# Side-chain choices for a nanobody against a bacterial EIIA protein

A surface that mixes hydrocarbon with exposed backbone poses a double problem: a binder must cover the nonpolar side chains while replacing the hydrogen bonds that the backbone made with water. The site studied here, formed largely by helices and loops, was such a surface. It belonged to the ascorbate-specific PTS system EIIA component from Brachyspira, and the binder was a 113-residue nanobody. All structures and binding effects described here were computed, and none was measured.

Target sequence: MNILSKNNIMIVEQVNDWKEAVKLSVEMLINNGSVKPEYLTNIYKNVEELGPYMLLCPEVVMPHCRPEDGALNKSISLLKLNKPVKFFDNDTYLYISISAIDSDSHIDYIQNIVKVISEDELLQSLLKAKDIDTIFNIFNGL

Starting nanobody: QVQLQESGGGLVQAGGSLRLSCAASGNTVSFPAMGWYRQAPGKEREFVAAILLRNNTKYADSVKGRFTISRDNAKNTVYLQMNSLKPEDTAVYYCASLLTLYWGQGTQVTVSS

A model of the two together, with the target as the first chain:
Amino acid sequence: MNILSKNNIMIVEQVNDWKEAVKLSVEMLINNGSVKPEYLTNIYKNVEELGPYMLLCPEVVMPHCRPEDGALNKSISLLKLNKPVKFFDNDTYLYISISAIDSDSHIDYIQNIVKVISEDELLQSLLKAKDIDTIFNIFNGL
Amino acid sequence: QVQLQESGGGLVQAGGSLRLSCAASGNTVSFPAMGWYRQAPGKEREFVAAILLRNNTKYADSVKGRFTISRDNAKNTVYLQMNSLKPEDTAVYYCASLLTLYWGQGTQVTVSS
């Protein structure tokens, strides 16, 4: 099963800050109806209240909320930055937004994300990717 | 559904140590990102420590060098080793599953001078 659609992958050269990176990543899910607009606002509130809760590892951020905070469907998007932005003193490149309709429905997405970013060669290939097809193949070829 | 149970809190004199535990149960998938938060009376809940993928750790500035987060995946348990405790560390300590934003009930830590 393909967990990440090409329509939900974006590569940009750089953004101004981590809030812009989160916005671009989550907007893919807003635009396809997977989350409500307030899902984005609730992510910003979570960072304010909880600090770096969405950091998975130094290079990777996983924007998310509780299902009741605006999730409409199980979904995933990926924003890759060619130049990083700081998030809690980390140089971050990958913003992988997820949503779930309950606590268990996204387990396969999490397992695939963890598998890819825990393998150094795969993570480095994502960080160096120049096109959407490369990112798509890495996440869905597993 | 995820359930988190903290333990190991108590009363300790300043300069002492405590080890908190957070046992996770429910889902059979491992918990790749776990955190500790604390809330003192009359204050907002604040971040203390997190353990992330590849065992990357993050700490609040106020606890760096004194607290250590670790985990035992076989037991689905996360630990917070708290050394050189100060009265300002007095709080209810909460464990969180960061990917699901589920919280434990909390355990009281009281540091007397």
């Amino acid at each position: 099963m393909n967990i990440l659609s090409k329509n939900n992958i974006m590569i940009v050269e750089q953004v101004n800050d981590w809030k812009e990176a989160v916005k671009l990543s989550v907007e893919m899910l807003i635009n396809n109806g997977s989350v409500k607009p307030e899902y984005l606002t609730n992510i910003y509130k979570n960072v304010e209240e909880l600090g770096p809760y969405m950091l998975l590892c130094p290079e990777v951020v996983m924007p998310h909320c509780r299902p009741e905070d605006g999730a409409l469907n199980k979904s995933i998007s990926l924003l890759k930055l060619n130049k990083p932005v700081k998030f809690f003193d980390n140089d971050t490149y990958l913003y992988i937004s997820i949503s779930a309709i309950d606590s268990d429905s996204h387990i396969d997405y999490i397992q695939n994300i963890v598998k890819v970013i825990s393998e150094d060669e795969l993570l480095q290939s994502l960080l160096k990717a120049k096109d959407i097809d490369t990112i798509f193949n890495i996440f869905n070829g597993l | 559904q995820v359930q988190l149970q903290e333990s190991g809190g108590g009363l300790v004199q300043a300069g002492g140590s405590l080890r908190l535990s957070c046992a996770a149960s429910g889902n059979t998938v491992s918990f790749p990102a776990m955190g500790w938060y604390r809330q003192a009376p009359g204050k907002e809940r604040e971040f203390v420590a997190a353990i992330l993928l590849r065992n990357n750790t993050k700490y609040a500035d106020s606890v760096k060098g004194r607290f250590t987060i670790s985990r035992d995946n076989a037991k689905n348990t996360v630990y917070l080793q708290m050394n050189s405790l100060k009265p300002e560390d007095t709080a209810v300590y909460y464990c969180a599953s960061l990917l699901t934003l589920y919280w434990g009930q909390g355990t009281q830590v009281t540091v007397s001078s």

Numbering runs sequentially along each chain, without an antibody numbering scheme. Substitutions always refer to the binder, and each variant was made from and compared with the best design up to that point, called the parent sequence.

## 1. L53H

Binder L53, in CDR2, lay against target L56, V114 and I117 and formed a backbone-to-backbone hydrogen bond with that L56. The bottom line on L53H was far poorer predicted binding.

The nanobody shifted. Histidine met target V114, K115 and S118, losing L56 and I117, while framework Y37 left target L50. A polar ring probably fitted badly among these aliphatic side chains.

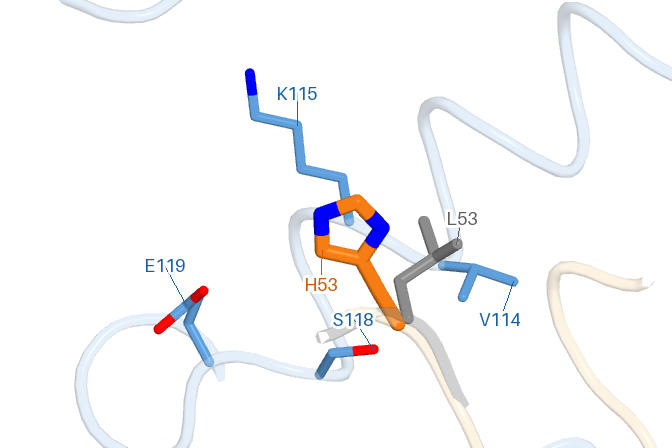
L53H near target V114, K115, S118 and E119, with the old binder overlaid on the new pose, the old side chain gray, the new one orange and target residues blue. Only one of the repeated predictions is pictured each time, with dashes for its possible hydrogen bonds; the text follows the consensus of the predictions, so the two can differ.

## 2. L53Y

Tyrosine next replaced the same leucine beside target L56, V114 and I117. L53Y made predicted binding much weaker.

The ring touched target V114 and K115, the backbone bond to target L56 disappeared, and neighboring binder L52 and R54 also lost contacts. The space seemed unable to accept a broad, rigid ring.

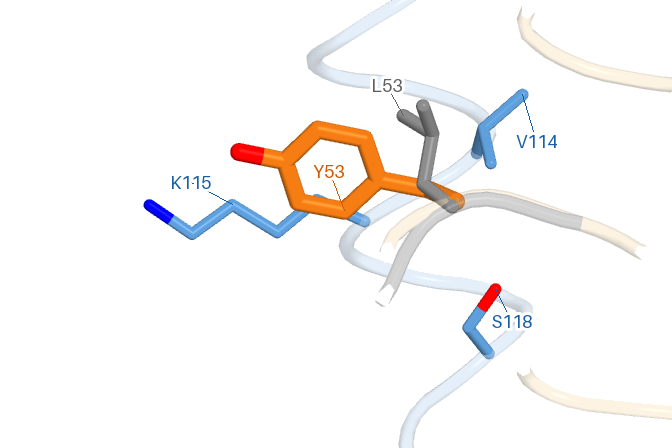
L53Y beside target V114, K115 and S118, with the old binder overlaid on the new pose.

## 3. R54E/L99F/T100S

CDR2 residue R54 touched target C57 and formed a salt bridge with E59. In CDR3, L99 contacted target L56, M62 and I110, and the backbones of L99 and T100 bonded to target H64 and R66, respectively. Set against the parent sequence, R54E/L99F/T100S was predicted to be far inferior.

The binder moved, E54 found no stable partner, and both backbone bonds vanished. Charge reversal and crowding by phenylalanine were plausible causes that could not be separated.

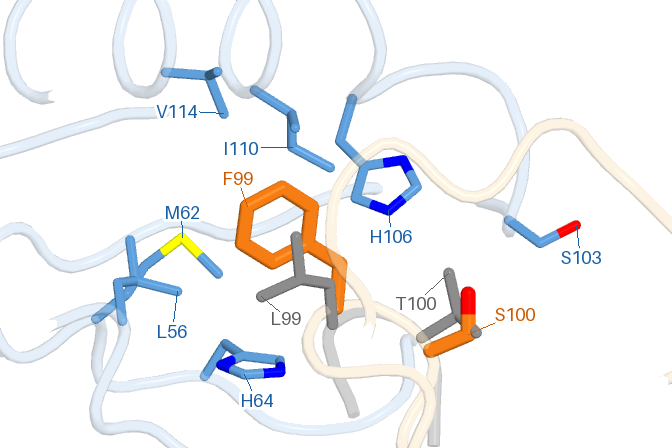
L99F and T100S among target L56, M62, H64 and I110.

## 4. L98I

CDR3 residue L98 rested against target Y53, its backbone hydrogen-bonded to target H64. The predicted binding outlook for L98I was negative.

Isoleucine retained Y53, but the H64 bond was lost, as was the bond from binder T100 to target R66. Branching at the beta carbon, next to the backbone, may have strained the loop.

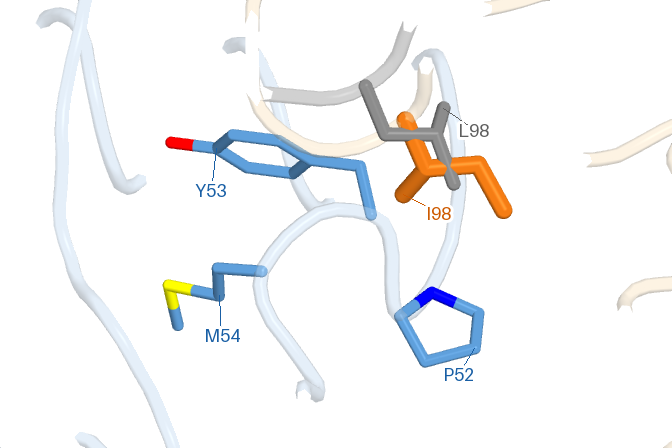
L98I beside target P52, Y53 and M54.

## 5. L98V

Valine was also tried in place of L98, the partner of target Y53 and H64. L98V was evaluated for binding, and the computed call was unfavorable.

Both contacts survived, although the backbone bond to target R66 passed from binder T100 to L101. Losing the H64 bond therefore could not explain both results. Beta branching remained the shared suspect.

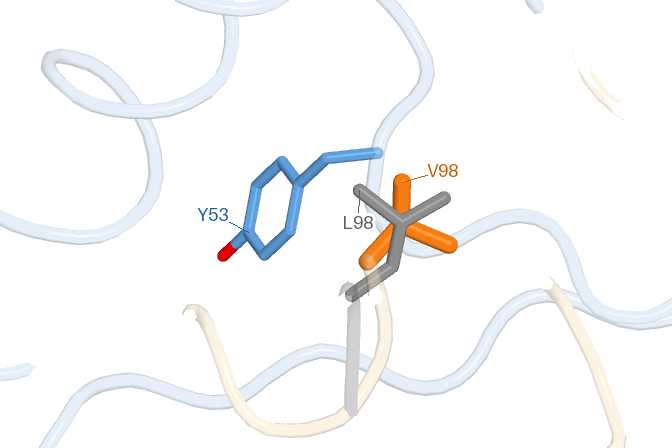
L98V next to target Y53.

## 6. Y102F

Binder Y102, in CDR3, leaned on target R66 and S103. With Y102F, the bottom line was essentially unaffected predicted binding.

Phenylalanine only grazed those residues, suggesting that neither the hydroxyl nor close contact there contributed much. The parent sequence was retained.

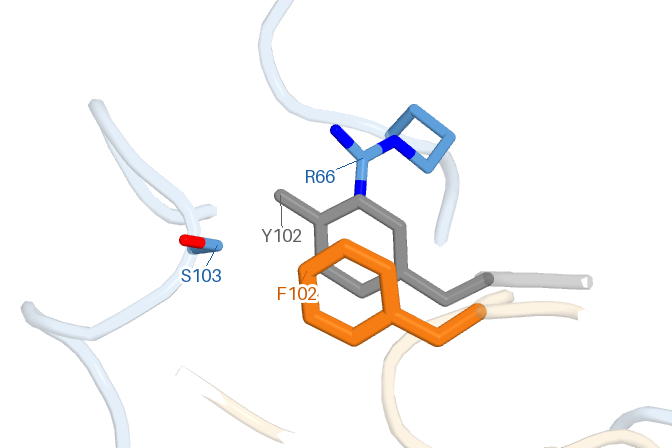
Y102F near target R66 and S103.

## 7. L53D/L99F/T100M

This variant replaced both binder leucines that met target L56, together with T100, whose backbone bonded to target R66. L53D/L99F/T100M made predicted binding much weaker.

No reliable binding arrangement emerged, so new contacts could not be assigned. Burying aspartate among nonpolar groups would be costly, but its effect was not isolated.

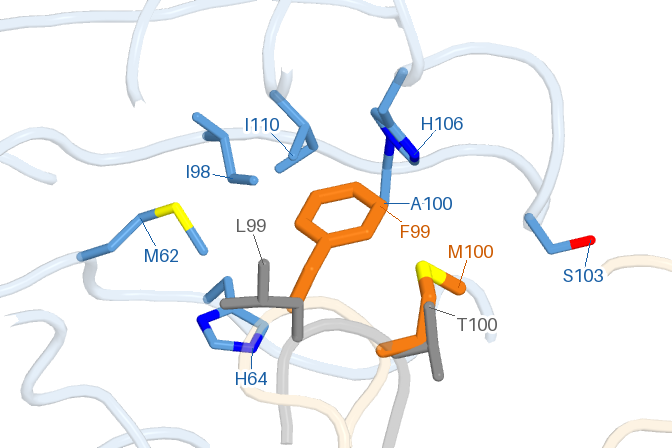
L99F and T100M with target M62, H64, H106 and I110, in an uncertain model.

## 8. R54N/L98A/Y102W

Binder R54 contacted target C57 and E59, L98 met target Y53 and H64, and Y102 met target R66 and S103. Compared with the parent sequence, R54N/L98A/Y102W proved far inferior in the prediction.

The nanobody docked differently: A98 met target I110, while N54 and W102 merely brushed target E119 and L50, respectively. Removing a charge and shrinking a leucine may have destabilized the original arrangement, though no single substitution could be blamed.

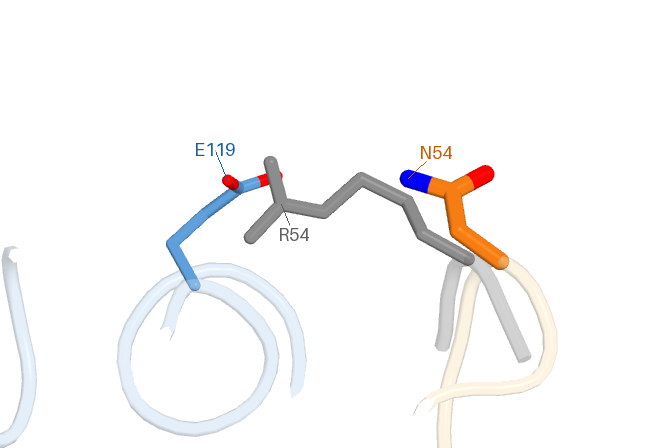
R54N near target E119, with the old binder overlaid on the new pose.

## 9. N56Y

CDR2 residue N56 touched target P58. For N56Y, the predicted binding outlook was positive.

Tyrosine kept P58 and also reached target C57. Aromatic faces associate well with proline rings, so broader coverage of this loop was a likely explanation. N56Y was carried forward in the new parent sequence.

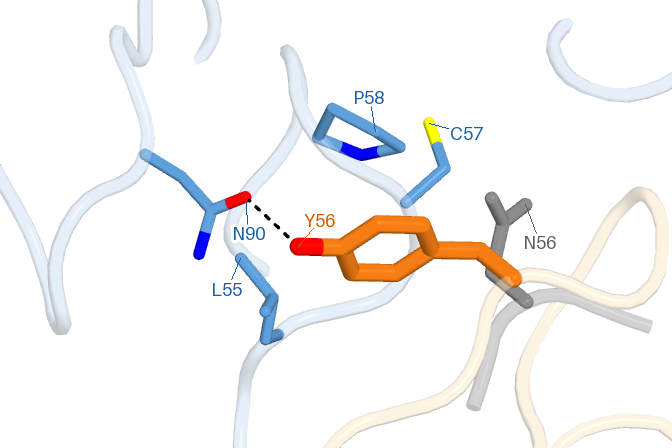
N56Y beside target L55, C57, P58 and N90.

## 10. L53I

Binder L53 still adjoined target L56, V114 and I117. When L53I was evaluated, the computed call on binding was neutral.

Isoleucine preserved these contacts and the backbone bond to target L56, and added S118. Unlike the rings, a compact aliphatic group apparently fitted. The substitution was not carried forward.

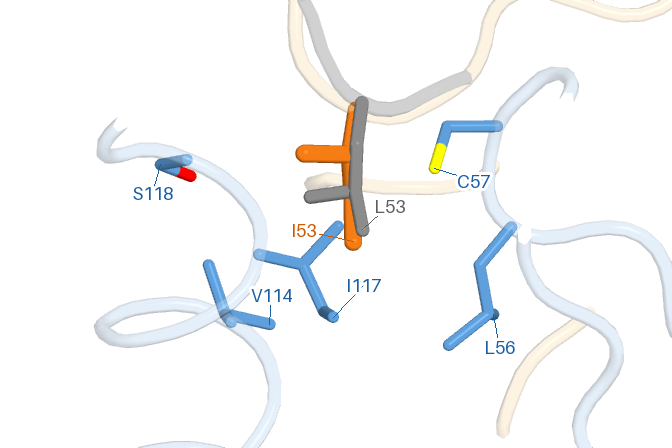
L53I among target L56, V114, I117 and S118.

## 11. L98I

The leucine beside target Y53 and H64 was again changed to isoleucine, now with N56Y present. The bottom line on L98I was far poorer predicted binding.

Both local contacts persisted, while framework F47 lost target P52. These contacts did not explain so large a penalty, but beta branching at position 98 had again fared badly.

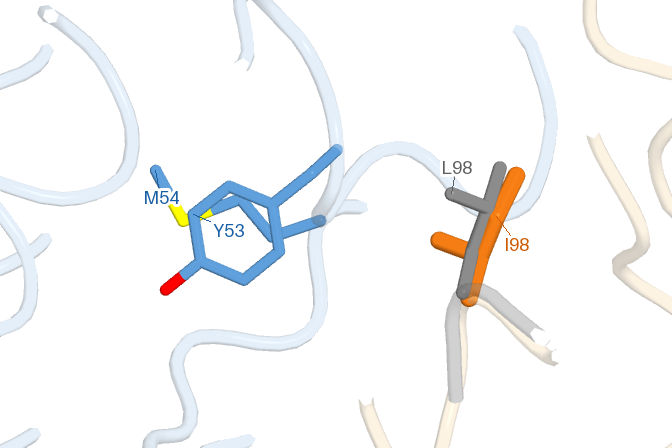
L98I beside target Y53 and M54.

## 12. L53V

Valine shortened binder L53, the side chain facing target L56, V114 and I117. L53V made no appreciable difference to predicted binding.

It reproduced the contacts of isoleucine, backbone bond included, and binder N27 bonded to target D104. Beta branching was evidently tolerated here, in contrast to position 98. The parent sequence kept its leucine.

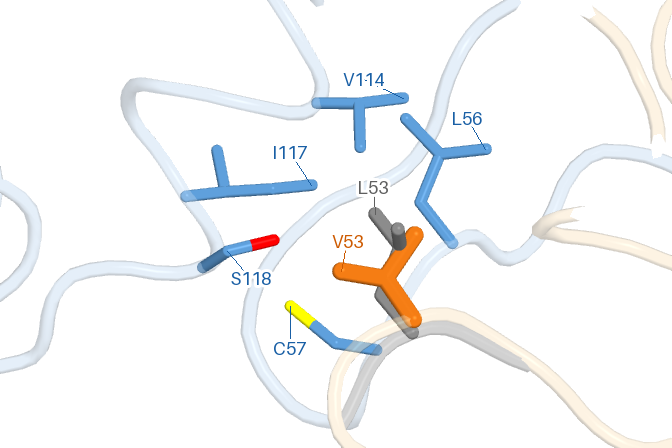
L53V among target L56, V114, I117 and S118.

## 13. S30L/P32A/A33V

In CDR1, P32 touched target V114, whereas S30 and A33 had no consistent target partners. Set against the parent sequence, S30L/P32A/A33V showed superior predicted binding.

L30 reached target I107 and I110, A32 retained V114, and V33 lightly touched target L55 and L56. Binder V29 traded target I107 for V114, and binder Y56 lost target C57. Covering the helix with more hydrocarbon probably helped, although credit belonged to the group. All three substitutions entered the parent sequence.

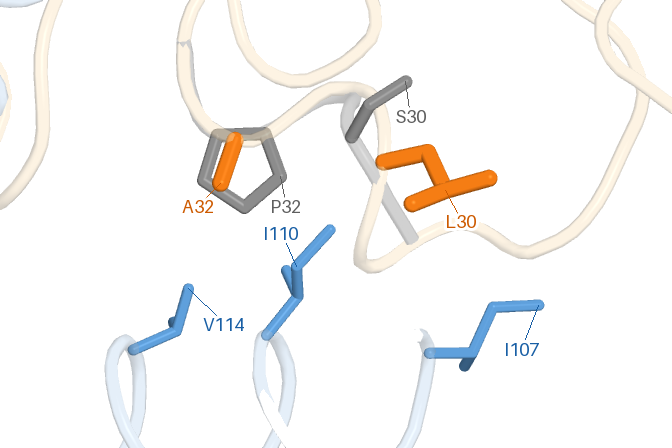
P32A and S30L against target I107, I110 and V114.

## 14. L99K

Binder L99 now contacted target I110, with its backbone bonded to target H64. The predicted binding outlook for L99K was strongly negative.

Lysine kept both and reached target M62, but binder L30 and A32 lost target I110 and V114, respectively. Its charge probably paid heavily for giving up water in these nonpolar surroundings, which the retained contacts could not offset.

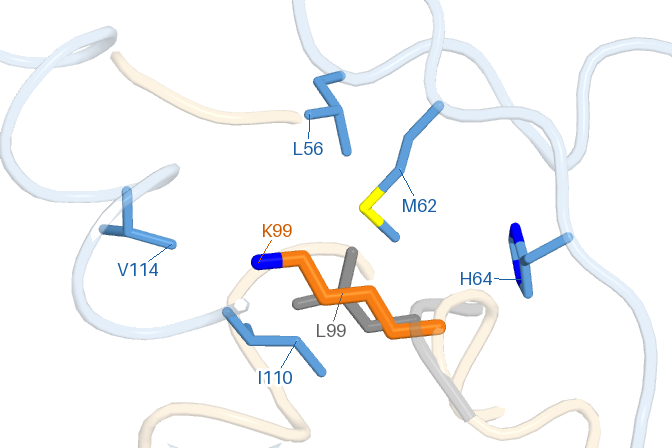
L99K among target L56, M62, H64, I110 and V114.

## 15. R54L/L99W/L101Y

In this parent sequence, R54 touched target S118 and formed a salt bridge with D120. L99 met target I110 and H64, while CDR3 residue L101 lay against target Y53, H64, C65 and R66. The computed call on R54L/L99W/L101Y was strongly unfavorable.

W99 reached more nonpolar residues, and Y101 added hydrogen bonds to target N46 and the H64 backbone. However, the salt bridge disappeared, binder T100 and Y102 lost target R66, and binder A32 lost target V114. Bulky rings may have displaced their neighbors, but the lost charge could also have mattered.

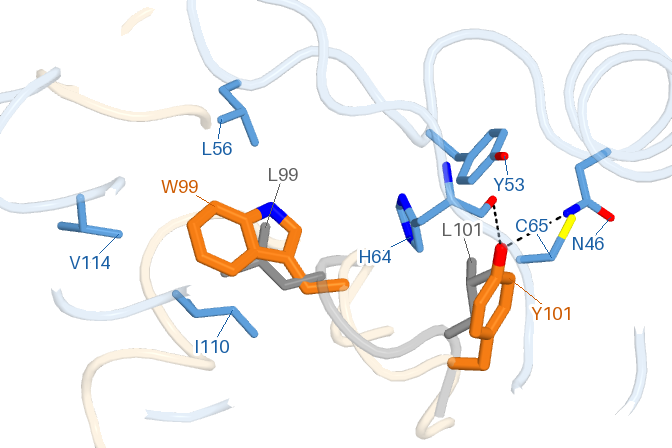
L101Y and L99W near target N46, Y53, L56, H64 and I110.

## 16. T100Y

Binder T100 engaged target R66 through its backbone. The bottom line on T100Y was essentially unchanged predicted binding.

Tyrosine kept that bond, touched target S103 and H106, and hydrogen-bonded to the S103 backbone. These additions may only have repaid the cost of removing water and immobilizing the ring. The substitution was not retained.

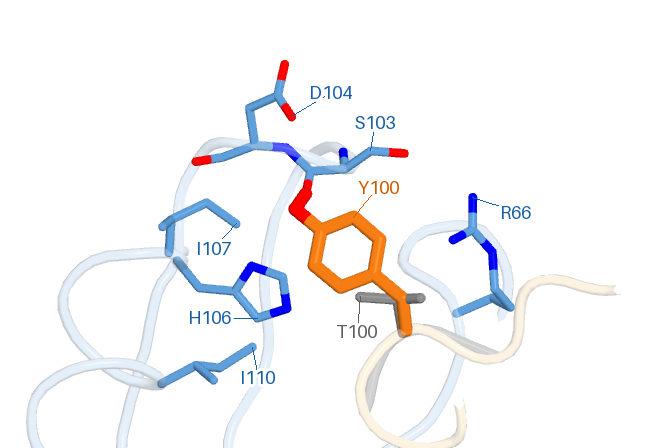
T100Y near target R66, S103 and H106.

## 17. N27V/V29A/L98M

In CDR1, N27 touched target I107, and V29 touched target I110, Q111 and V114. L98 still met target Y53 and H64. N27V/V29A/L98M left predicted binding about the same.

V27 kept I107, A29 kept only Q111, and M98 preserved the leucine's contacts. Methionine lacks a beta branch, so this fitted the earlier inference, though opposing effects could have canceled. The parent sequence stayed unchanged.

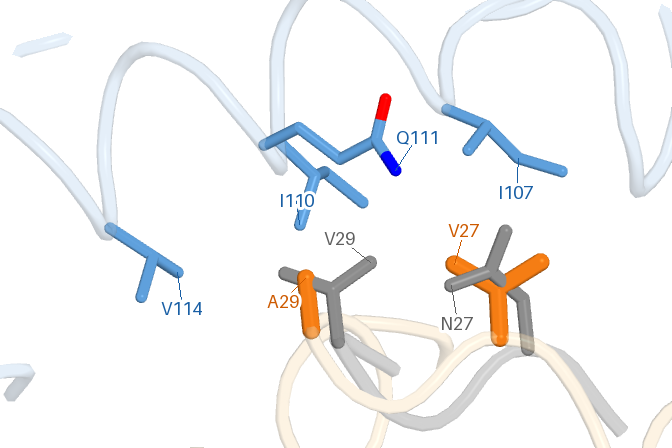
V29A and N27V along target I107, I110, Q111 and V114.

## 18. T100R

Arginine replaced T100, whose backbone bonded to target R66. Set against the parent sequence, T100R was indistinguishable in predicted binding.

The bond survived and arginine reached target H106 and I110, but its positive charge approached that of R66, which binder Y102 no longer touched. Added contact may have balanced repulsion. The substitution was not carried forward.

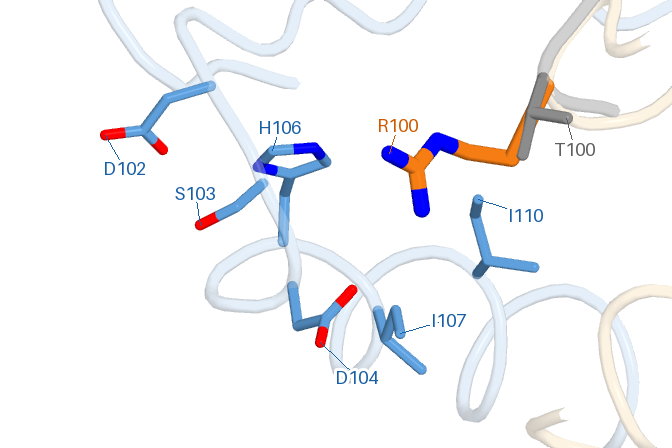
T100R near target S103, H106, I107 and I110.

## The best design

The best design combined S30L, P32A, A33V and N56Y. Its interface was modelled with confidence, and its predicted binding was far better than that of the starting nanobody.

Final sequence: QVQLQESGGGLVQAGGSLRLSCAASGNTVLFAVMGWYRQAPGKEREFVAAILLRNYTKYADSVKGRFTISRDNAKNTVYLQMNSLKPEDTAVYYCASLLTLYWGQGTQVTVSS

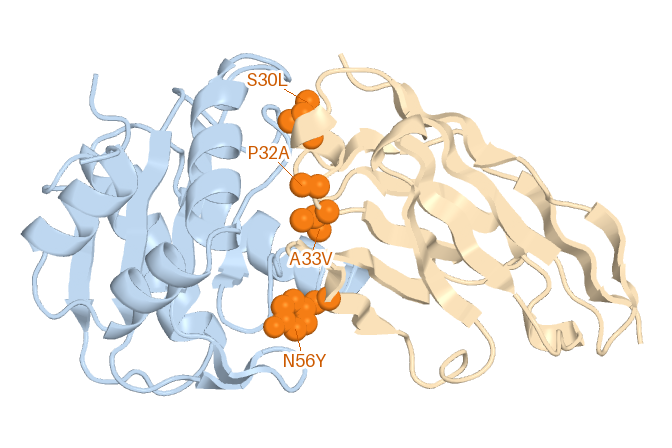
The whole final complex, with the target pale blue, the binder pale orange and side chains differing from the start as orange spheres.

## What this target wants from a binder

The predictions favored a compact aliphatic residue at binder position 53, whether leucine, isoleucine or valine, facing target L56, V114 and I117 and preserving the backbone bond to that L56. In CDR3, they favored leucine at 98 against target Y53, with methionine a possible alternative, and leucine at 99 against target I110. Both residues bonded through their backbones to target H64.

The predicted gains came from tyrosine at binder position 56, over target P58, and from L30, A32 and V33 together, which extended nonpolar coverage of target I107 and I110. Position 100 accepted varied side chains while its backbone held target R66, and position 102 accepted phenylalanine.

Binder R54 and L101 appeared worth keeping, although they were changed only in combinations and the arginine's acidic partner varied. Framework Y37, F47 and W103 covered target L50 and P52 but were never substituted.

The predictions argued against histidine or tyrosine at binder position 53, beta branching at 98 and lysine at 99. Aromatic residues at 99 were also suspect, though never tested alone. Overall, they favored extending nonpolar coverage from CDR1 and CDR2 while preserving the aliphatic side chains and backbone hydrogen bonds already in place.